The target is signal peptidase complex subunit 3 from Eucestoda.

Target sequence: MSALMIATFLSTAFLDNTISVDLGVGNVVVQVAEDFTVSTPTRNDLGRLRIDIKANVEPLFNWNVKQLFIFLAAEYKTPSNSLNQVALWDKIIRRGENYDIQYKSMKGKYPFWDDGSGLRNNDNVTLKFYWNIIPNAGIMPLRSSGSQVVFSFPPTYYETVQ

Starting minibinder sequence: EEERIRIILAAPPDDDDDDARTIRAIARFFFRNARRKKKGGKYTIQVIFFSPSAGGSVRAHIIRYRFSQ

Here is the predicted structure of the unmutated complex.
Amino acid sequence: MSALMIATFLSTAFLDNTISVDLGVGNVVVQVAEDFTVSTPTRNDLGRLRIDIKANVEPLFNWNVKQLFIFLAAEYKTPSNSLNQVALWDKIIRRGENYDIQYKSMKGKYPFWDDGSGLRNNDNVTLKFYWNIIPNAGIMPLRSSGSQVVFSFPPTYYETVQ
Amino acid sequence: EEERIRIILAAPPDDDDDDARTIRAIARFFFRNARRKKKGGKYTIQVIFFSPSAGGSVRAHIIRYRFSQ
């Protein structure tokens, strides 16, 4: 094993870092989506929440990283599906851009819509921060933060008084 | 015994290329991650793209993938 091969191995081994992400969730409500299909009246849950994100992604930018694709997803179980994943927000960060991510009380970029009644009274919804490294050369594995927050949707729908 | 995984994504409005690329990237990530974790047994991945419309309806496009050893 040459010294070059050892140096290459060590550099890649130390560059496979994770980052710490501070996540927060607030103002969680669930409501019935206003839209219905014509053929059958179906009720679809629409979740609303505010999200706090604080992270510095600089450690993820080693010599081989061109850009970072990050996104935030909610994961939950329903009787019909062992895992449901809903994307709420995303961002692309290129080398040399601002590596500090700070959002307080952020609305998601995408609606938290369920194809049914899977959100109301769901007591184990997990918010997770994911990233995908886009390298200058080769293919990098997909990664996720170990940081997550678990929250609950209320047992009653948010409704306007008639 | 069949495990069912559901991926739900907002469809991008009216061919916004950047948002469409982002949504496809997220779908691809979840899809690959689900396949990596499932090394045996039968499972289904359902991908739903939805568009809240201004006509009082939600349009959804559903794609199902079935896998077995």
């Amino acid at each position: 094993m040459s010294a070059l091969m050892i140096a290459t191995f060590l550099s890649t081994a130390f560059l496979d870092n994770t980052i710490s992400v501070d996540l927060g969730v607030g103002n969680v409500v669930v409501q019935v989506a206003e839209d219905f299909t014509v053929s059958t009246p179906t009720r679809n849950d629409l979740g609303r929440l505010r999200i706090d994100i604080k992270a510095n992604v600089e450690p993820l930018f080693n010599w081989n990283v061109k850009q970072l694709f990050i996104f935030l997803a909610a994961e939950y179980k329903t009787p019909s599906n062992s895992l449901n994943q809903v994307a709420l927000w995303d961002k692309i960060i290129r080398r040399g851009e601002n590596y500090d991510i700070q959002y307080k009380s952020m609305k998601g970029k995408y609606p938290f819509w369920d194809d049914g009644s899977g959100l109301r009274n769901n007591d184990n919804v997990t918010l997770k921060f994911y990233w995908n490294i886009i390298p200058n050369a080769g293919i990098m594995p997909l990664r996720s933060s170990g940081s997550q927050v678990v929250f609950s949707f209320p047992p009653t729908y948010y409704e306007t008084v008639q | 015994e069949e495990e069912r995984i559901r991926i739900i994504l907002a469809a991008p409005p009216d061919d916004d290329d950047d948002d469409a690329r982002t949504i496809r990237a997220i779908a691809r990530f979840f899809f690959r991650n689900a396949r990596r974790k499932k090394k045996g047994g039968k499972y289904t991945i359902q991908v739903i793209f939805f568009s809240p419309s201004a006509g009082g309806s939600v349009r959804a496009h559903i794609i199902r993938y079935r896998f077995s050893q």

All structures and outcomes here are computed predictions, and none has been confirmed by experiment.

## Candidate 1

Is R6A expected to increase the binder's affinity for the target?

No; a large decrease is expected. On the binder's first strand, R6 forms a salt bridge with target D114 and a hydrogen bond with N84, while its backbone pairs with target L83 and Q85. Alanine cannot make those side-chain bonds, which may be why this candidate cannot be placed reliably on the target. The starting sequence remains the working design.

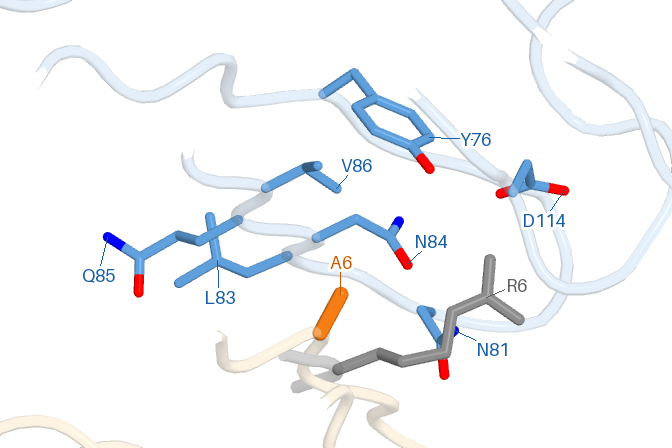
R6A near target N84 and D114, with the old side chain gray, the new one orange and target residues blue. Dashes in these pictures mark polar contacts in a single prediction; the description keeps to bonds found in a majority of the models.

## Candidate 2

Does F50L + V58A make this a weaker binder in the prediction?

Yes, weaker. From the binder's second and third strands, F50 and V58 both rest against target W113. Leucine keeps that contact but loses target P111, and alanine only grazes W113, suggesting thinner nonpolar packing. Binder R6 also loses its salt bridge. Neither mutation is kept.

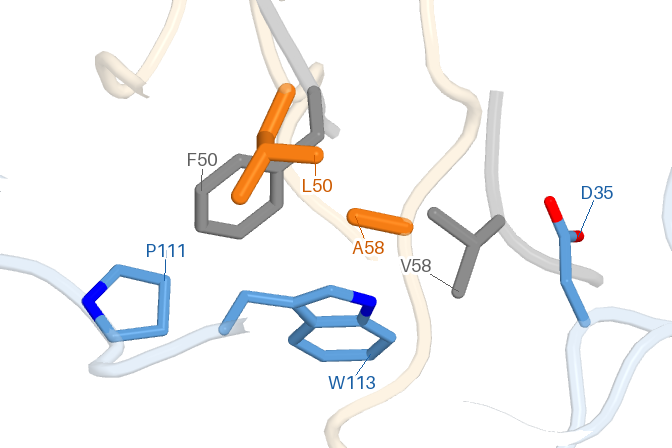
F50L + V58A beside target D35, P111 and W113.

## Candidate 3

Is the binder predicted to bind better with E3Q + I5Y + G56Y?

No, far worse. In the working design, E3 hydrogen-bonds to target S82, I5 lies against target L83, and third-strand G56 skims target E34. No dependable complex emerges after the change, so the contacts cannot single out a cause.

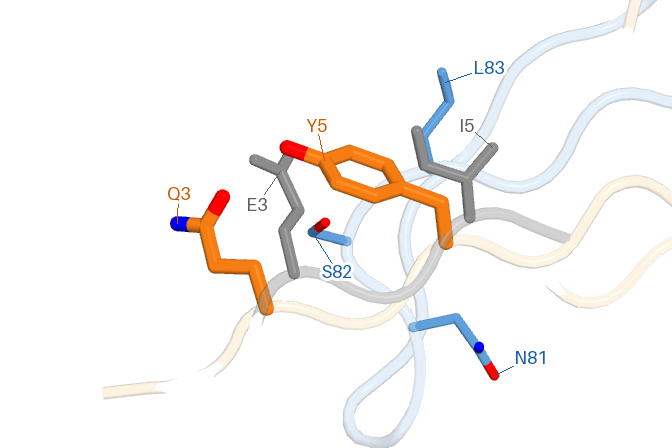
E3Q + I5Y alongside target N81, S82 and L83.

## Candidate 4

Suppose S57K were present. Would predicted binding become poorer?

No, it stays about as good as before. Third-strand S57 only brushes target D35 and F36, and lysine finds no lasting partner despite the nearby negative charge. The position appears peripheral, and serine stays.

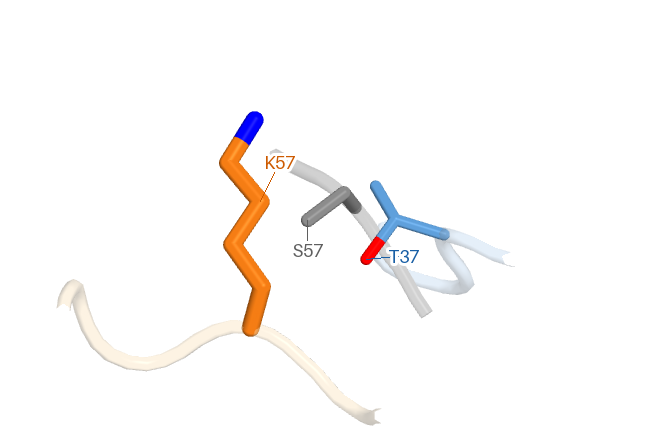
S57K near target T37, with the old binder overlaid on the new pose.

## Candidate 5

Is E3R + F30Y expected to raise affinity?

No; a large drop is expected, and the binder's placement becomes uncertain. E3R reverses a charge beside target S82. F30Y adds a hydroxyl to a helix residue nestled among target F71, A73, Q85 and Y130. Either could be responsible.

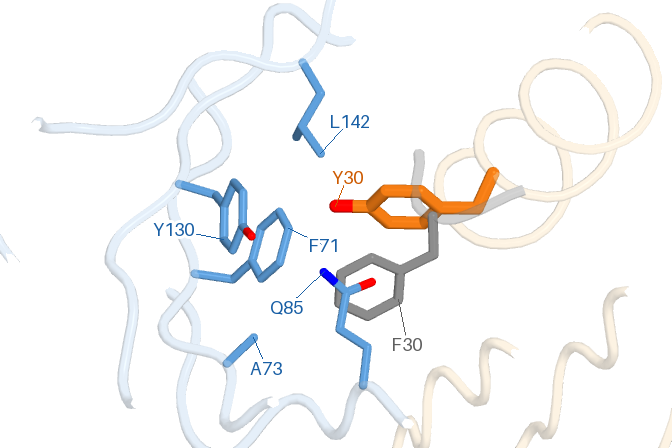
F30Y among target F71, A73, Q85 and Y130.

## Candidate 6

Does R6E + L9V + A10V weaken predicted binding?

Yes, greatly, leaving no trustworthy bound arrangement. R6E puts a negative charge where arginine paired with target D114, so repulsion is plausible. The valines also add branching to the first strand near target A87 and Y110, and their effects cannot be separated from the charge reversal.

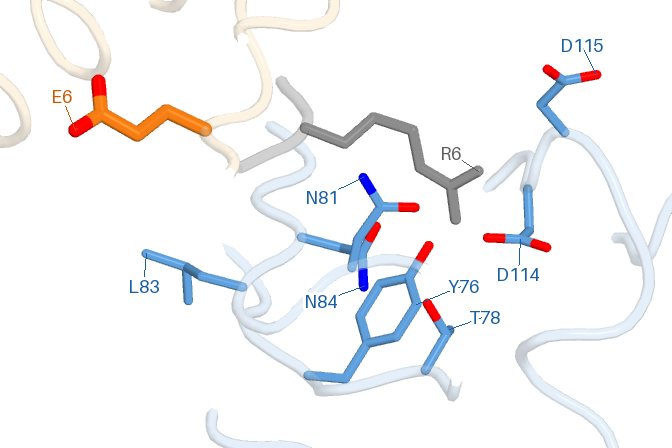
R6E near target N84, D114 and D115, with the candidate overlaid on the earlier pose.

## Candidate 7

Does the modelled binder bind better with R4H + S57R?

No, about the same. Histidine preserves the backbone pairing with target S82 and the contact with N81, so arginine seems dispensable at binder position 4. Binder R57 scarcely reaches the target, while binder E3 loses its hold on target S82. The working design is unchanged.

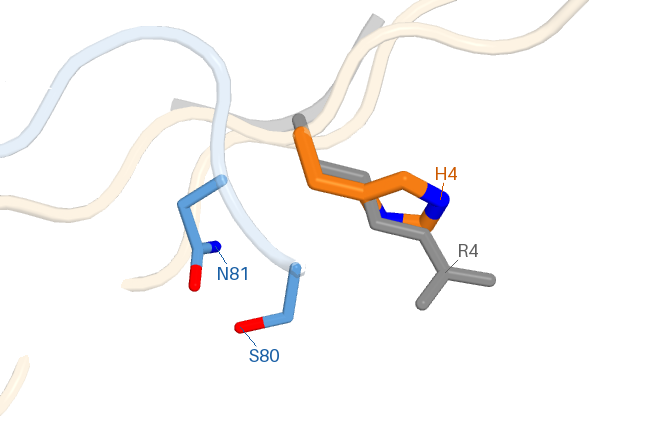
R4H next to target S80 and N81.

## Candidate 8

Suppose the binder carried I7V. Would it be predicted to bind more poorly?

Yes, much more poorly, with no reliable position on the target. First-strand I7 makes only glancing contact with target Q85, and valine is just one carbon smaller. The contacts do not explain so large a loss.

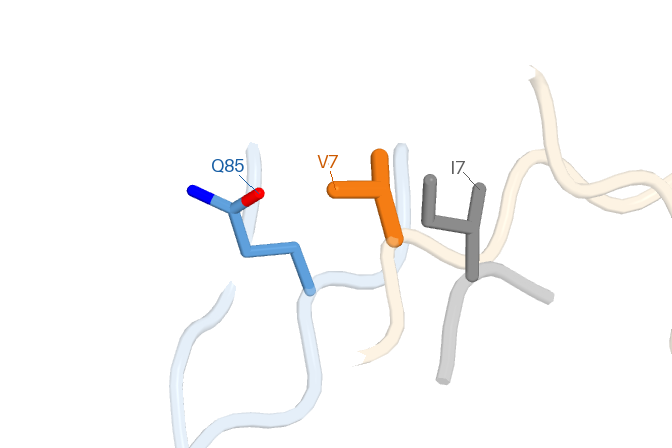
I7V beside target Q85.

## Candidate 9

Is I8V + R36A expected to increase affinity?

No; a steep decrease is expected, with no convincing complex. Binder I8 pairs its backbone with target Q85 and sets its side chain against V86 and W113, whereas helix residue R36 only skims target L142. Shortening I8 may loosen that packing, although neither mutation is tested alone.

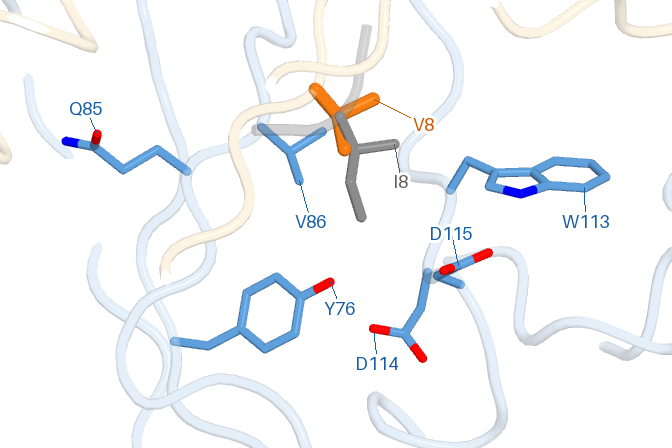
I8V near target Q85, V86 and W113.

## Candidate 10

Does F30V + F50L + S53Y make the binder weaker in the prediction?

Yes, far weaker, and its placement is unresolved. The binder gives up aromatic rings facing target F71 and Y130 from the helix, and P111 and W113 from the second strand. Reduced packing is a possible cause, though the tyrosine also adds bulk where binder S53 had no regular target partner.

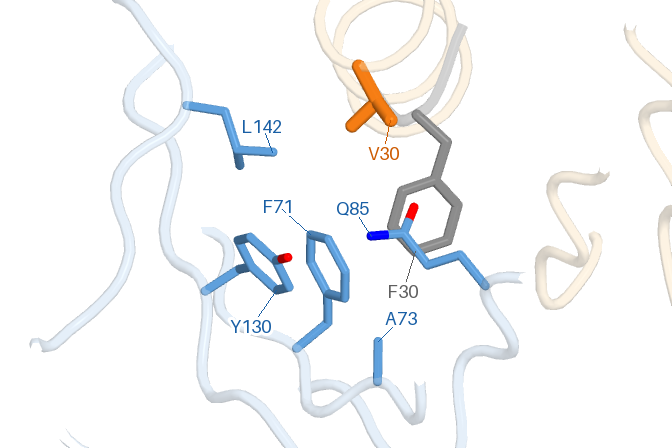
F30V facing target F71, Q85 and Y130.

## Candidate 11

Is computed binding better with E3L + L9M + G56R?

No, much worse. Leucine cannot reproduce the hydrogen bond from binder E3 to target S82, and the other mutations alter residues that lightly touch target A87 and E34. Without a credible bound structure, the cause stays open.

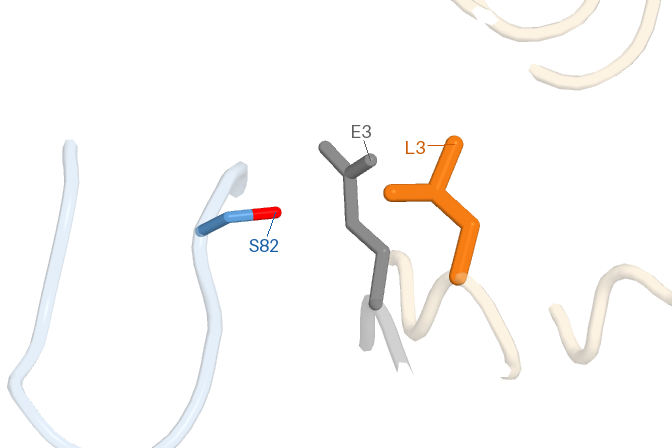
E3L beside target S82, with the candidate overlaid on the earlier pose.

## Candidate 12

Suppose T22H were present. Would the design be predicted to become a poorer binder?

No, a better one. On the binder's helix, T22 contacts only target F69. Histidine keeps that contact, extends to target D90 and I92, and hydrogen-bonds to D90. Its polar ring probably suits a patch where an acid sits beside nonpolar residues. T22H enters the working design.

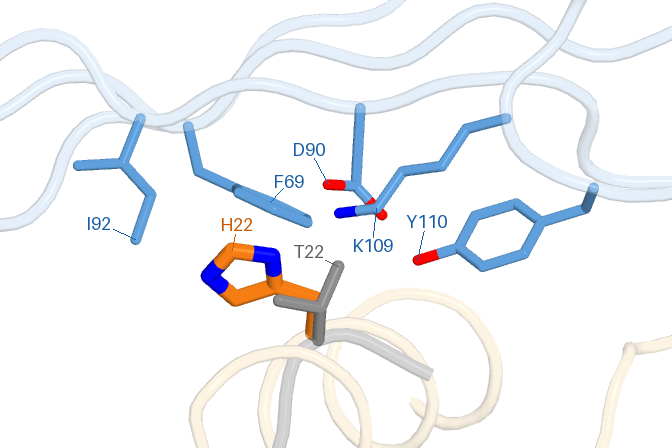
T22H among target F69, D90 and I92.

## Candidate 13

Is R6A + F30L expected to increase the working design's affinity?

Yes, an increase is expected. Binder A6 loses the salt bridge to target D114 but retains backbone pairing with L83 and Q85. Binder L30 stays against target F71 and Q85 while releasing A73 and Y130. These lost contacts do not explain the gain. Since R6A alone fares very badly in the starting design, its effect appears to depend on binder H22, L30 or both. Both mutations are carried forward.

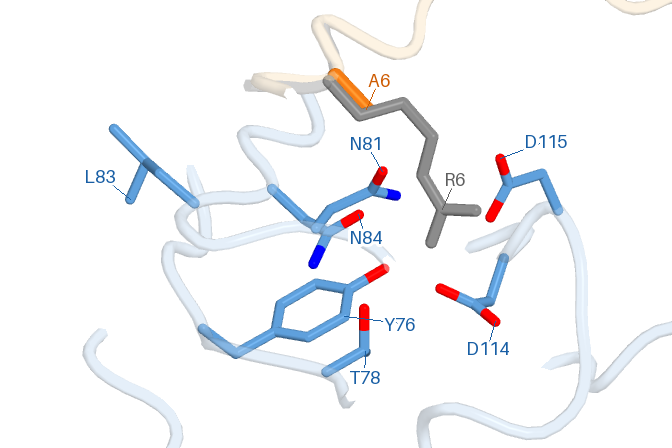
R6A near target L83, N84 and D114.

## Candidate 14

Does L9M + I26V weaken modelled binding?

Yes, sharply. Binder M9 sits more firmly against target A87, but helix residue V26 loses A87 and D90, keeping only F69 and F71. Valine may be too short to span this surface, although a penalty from methionine cannot be excluded. Both are dropped.

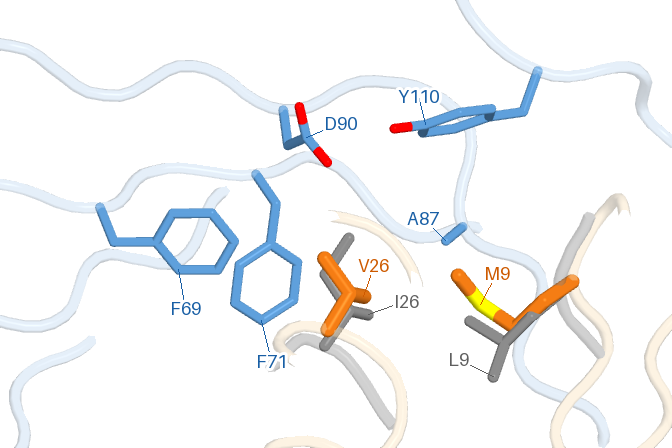
L9M + I26V around target F69, F71, A87 and D90.

## Candidate 15

Is the binder predicted to bind better with A25F + F29L + A60K?

Yes, better. On the helix, F25 offers target F69 a larger nonpolar surface, while L29 trades target F71 for F69 and N132 and keeps L142. On the third strand, K60 replaces alanine's contact with target W113 by a salt bridge to D115. Repacking and charge pairing may both contribute, and all three mutations join the working design.

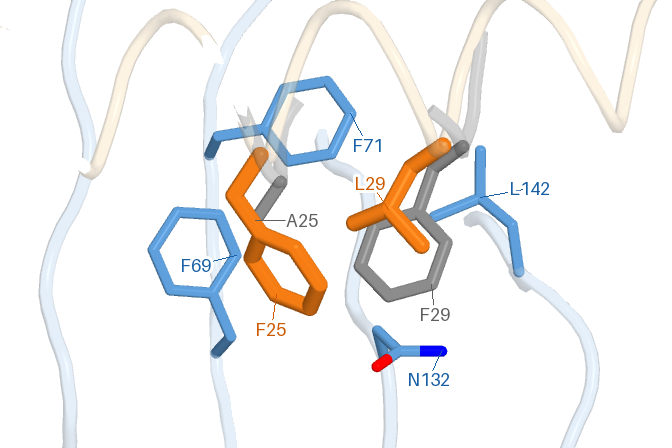
A25F + F29L beside target F69, F71, N132 and L142.

## Candidate 16

Suppose E3T + A6I + H22A were introduced. Would predicted binding be poorer?

Yes, far poorer. Binder A22 still meets target F69 but loses histidine's hydrogen bonds to D90 and K109 and its contact with I92. Binder T3 loses the hydrogen bond to target S82, while I6 maintains the backbone pairing. Removing histidine is a likely contributor, given the gain from T22H alone.

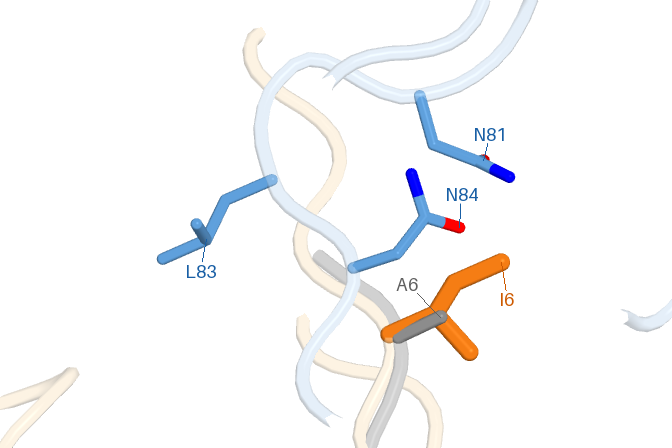
A6I alongside target N81, L83 and N84.

## Candidate 17

Is A10T + L30V + K60E expected to improve affinity?

No; a large decrease is expected. Binder T10 and V30 keep their predecessors' target partners, P111 for the former and F71 and Q85 for the latter. The clearest difference is that K60E turns a salt bridge with target D115 into a close approach of negative charges, which probably repel.

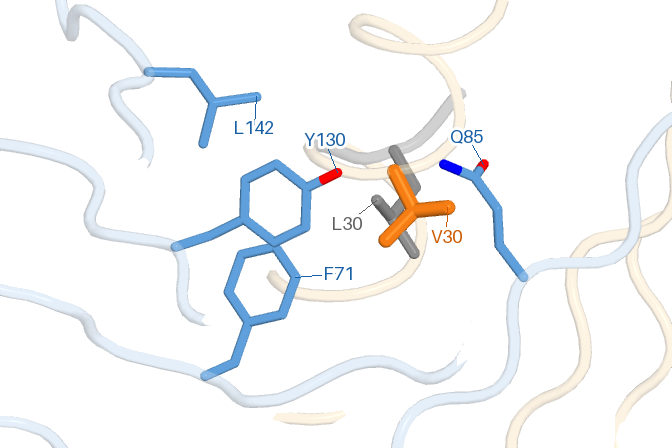
L30V near target F71, Q85 and Y130.

## Candidate 18

Does I26M make predicted binding weaker?

No, it is essentially unchanged. Methionine preserves the helix's contacts with target F69, F71, A87 and D90 and also reaches Y110. A long, flexible nonpolar side chain apparently serves as well as isoleucine, which the working design retains.

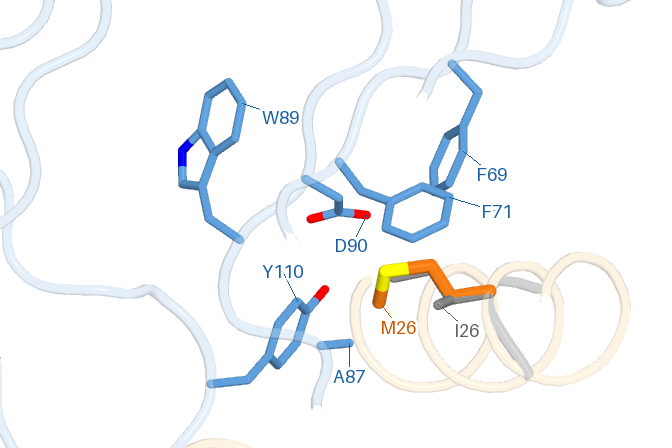
I26M among target F69, F71, A87, D90 and Y110.

## Candidate 19

Does the modelled binder bind better with I8N + I23F + L30M?

No, far worse. Binder N8 loses the backbone bonds to target Q85 and A87 and the packing against V86. On the helix, F23 loses target Y110 and M30 loses target F71. A polar side chain may suit the V86 surface poorly, but the losses are too widespread to assign to one mutation.

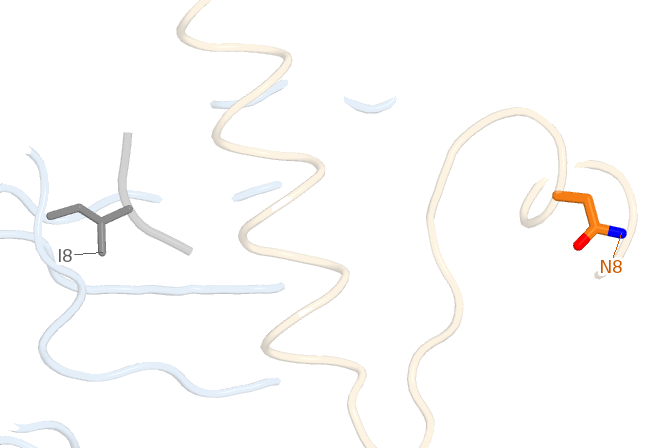
I8N, with the old binder overlaid on the new pose and no target residue near enough to draw.

## The resulting design

Which design comes out best?

Candidate 15, which carries R6A + T22H + A25F + F29L + F30L + A60K. It is predicted to bind far better than the starting design, and its interface is modelled with confidence.

Final sequence: EEERIAIILAAPPDDDDDDARHIRFIARLLFRNARRKKKGGKYTIQVIFFSPSAGGSVRKHIIRYRFSQ

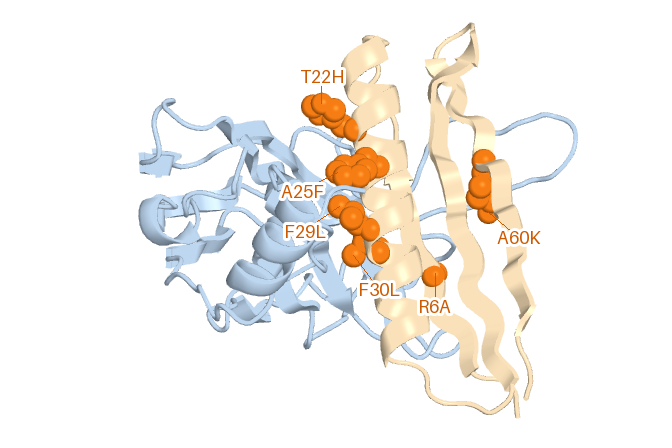
The whole final complex, with the target pale blue, the binder pale orange and side chains that differ from the start as orange spheres.

## What the target wants

What do the predictions favor in a binder?

They favor a first strand whose backbone, at binder positions 4, 6 and 8, pairs with the target stretch from S82 to A87. Isoleucine is preferred at 8, against target V86, and at 7, for reasons the contacts leave unclear.

On the helix, they favor histidine at 22, hydrogen-bonded to target D90, the only gain traced to a single mutation. Nonpolar residues cover target F69 and F71: phenylalanine at binder position 25, isoleucine or methionine at 26, and leucine at 29 and 30. Binder D19 pairs with target K109, and binder I23 meets target Y110. On the other strands, F50 and V58 cover target W113, and a positive charge at 60 complements target D115.

The predictions argue against valine at binder position 7 and, on the weaker evidence of combined mutations, against acids at 6 or 60, a polar residue at 8, and smaller side chains at 8, 22, 26, 50 or 58. Alanine at 6 is favored only in the company of H22 and L30, so a mutation is best judged in the design that will carry it.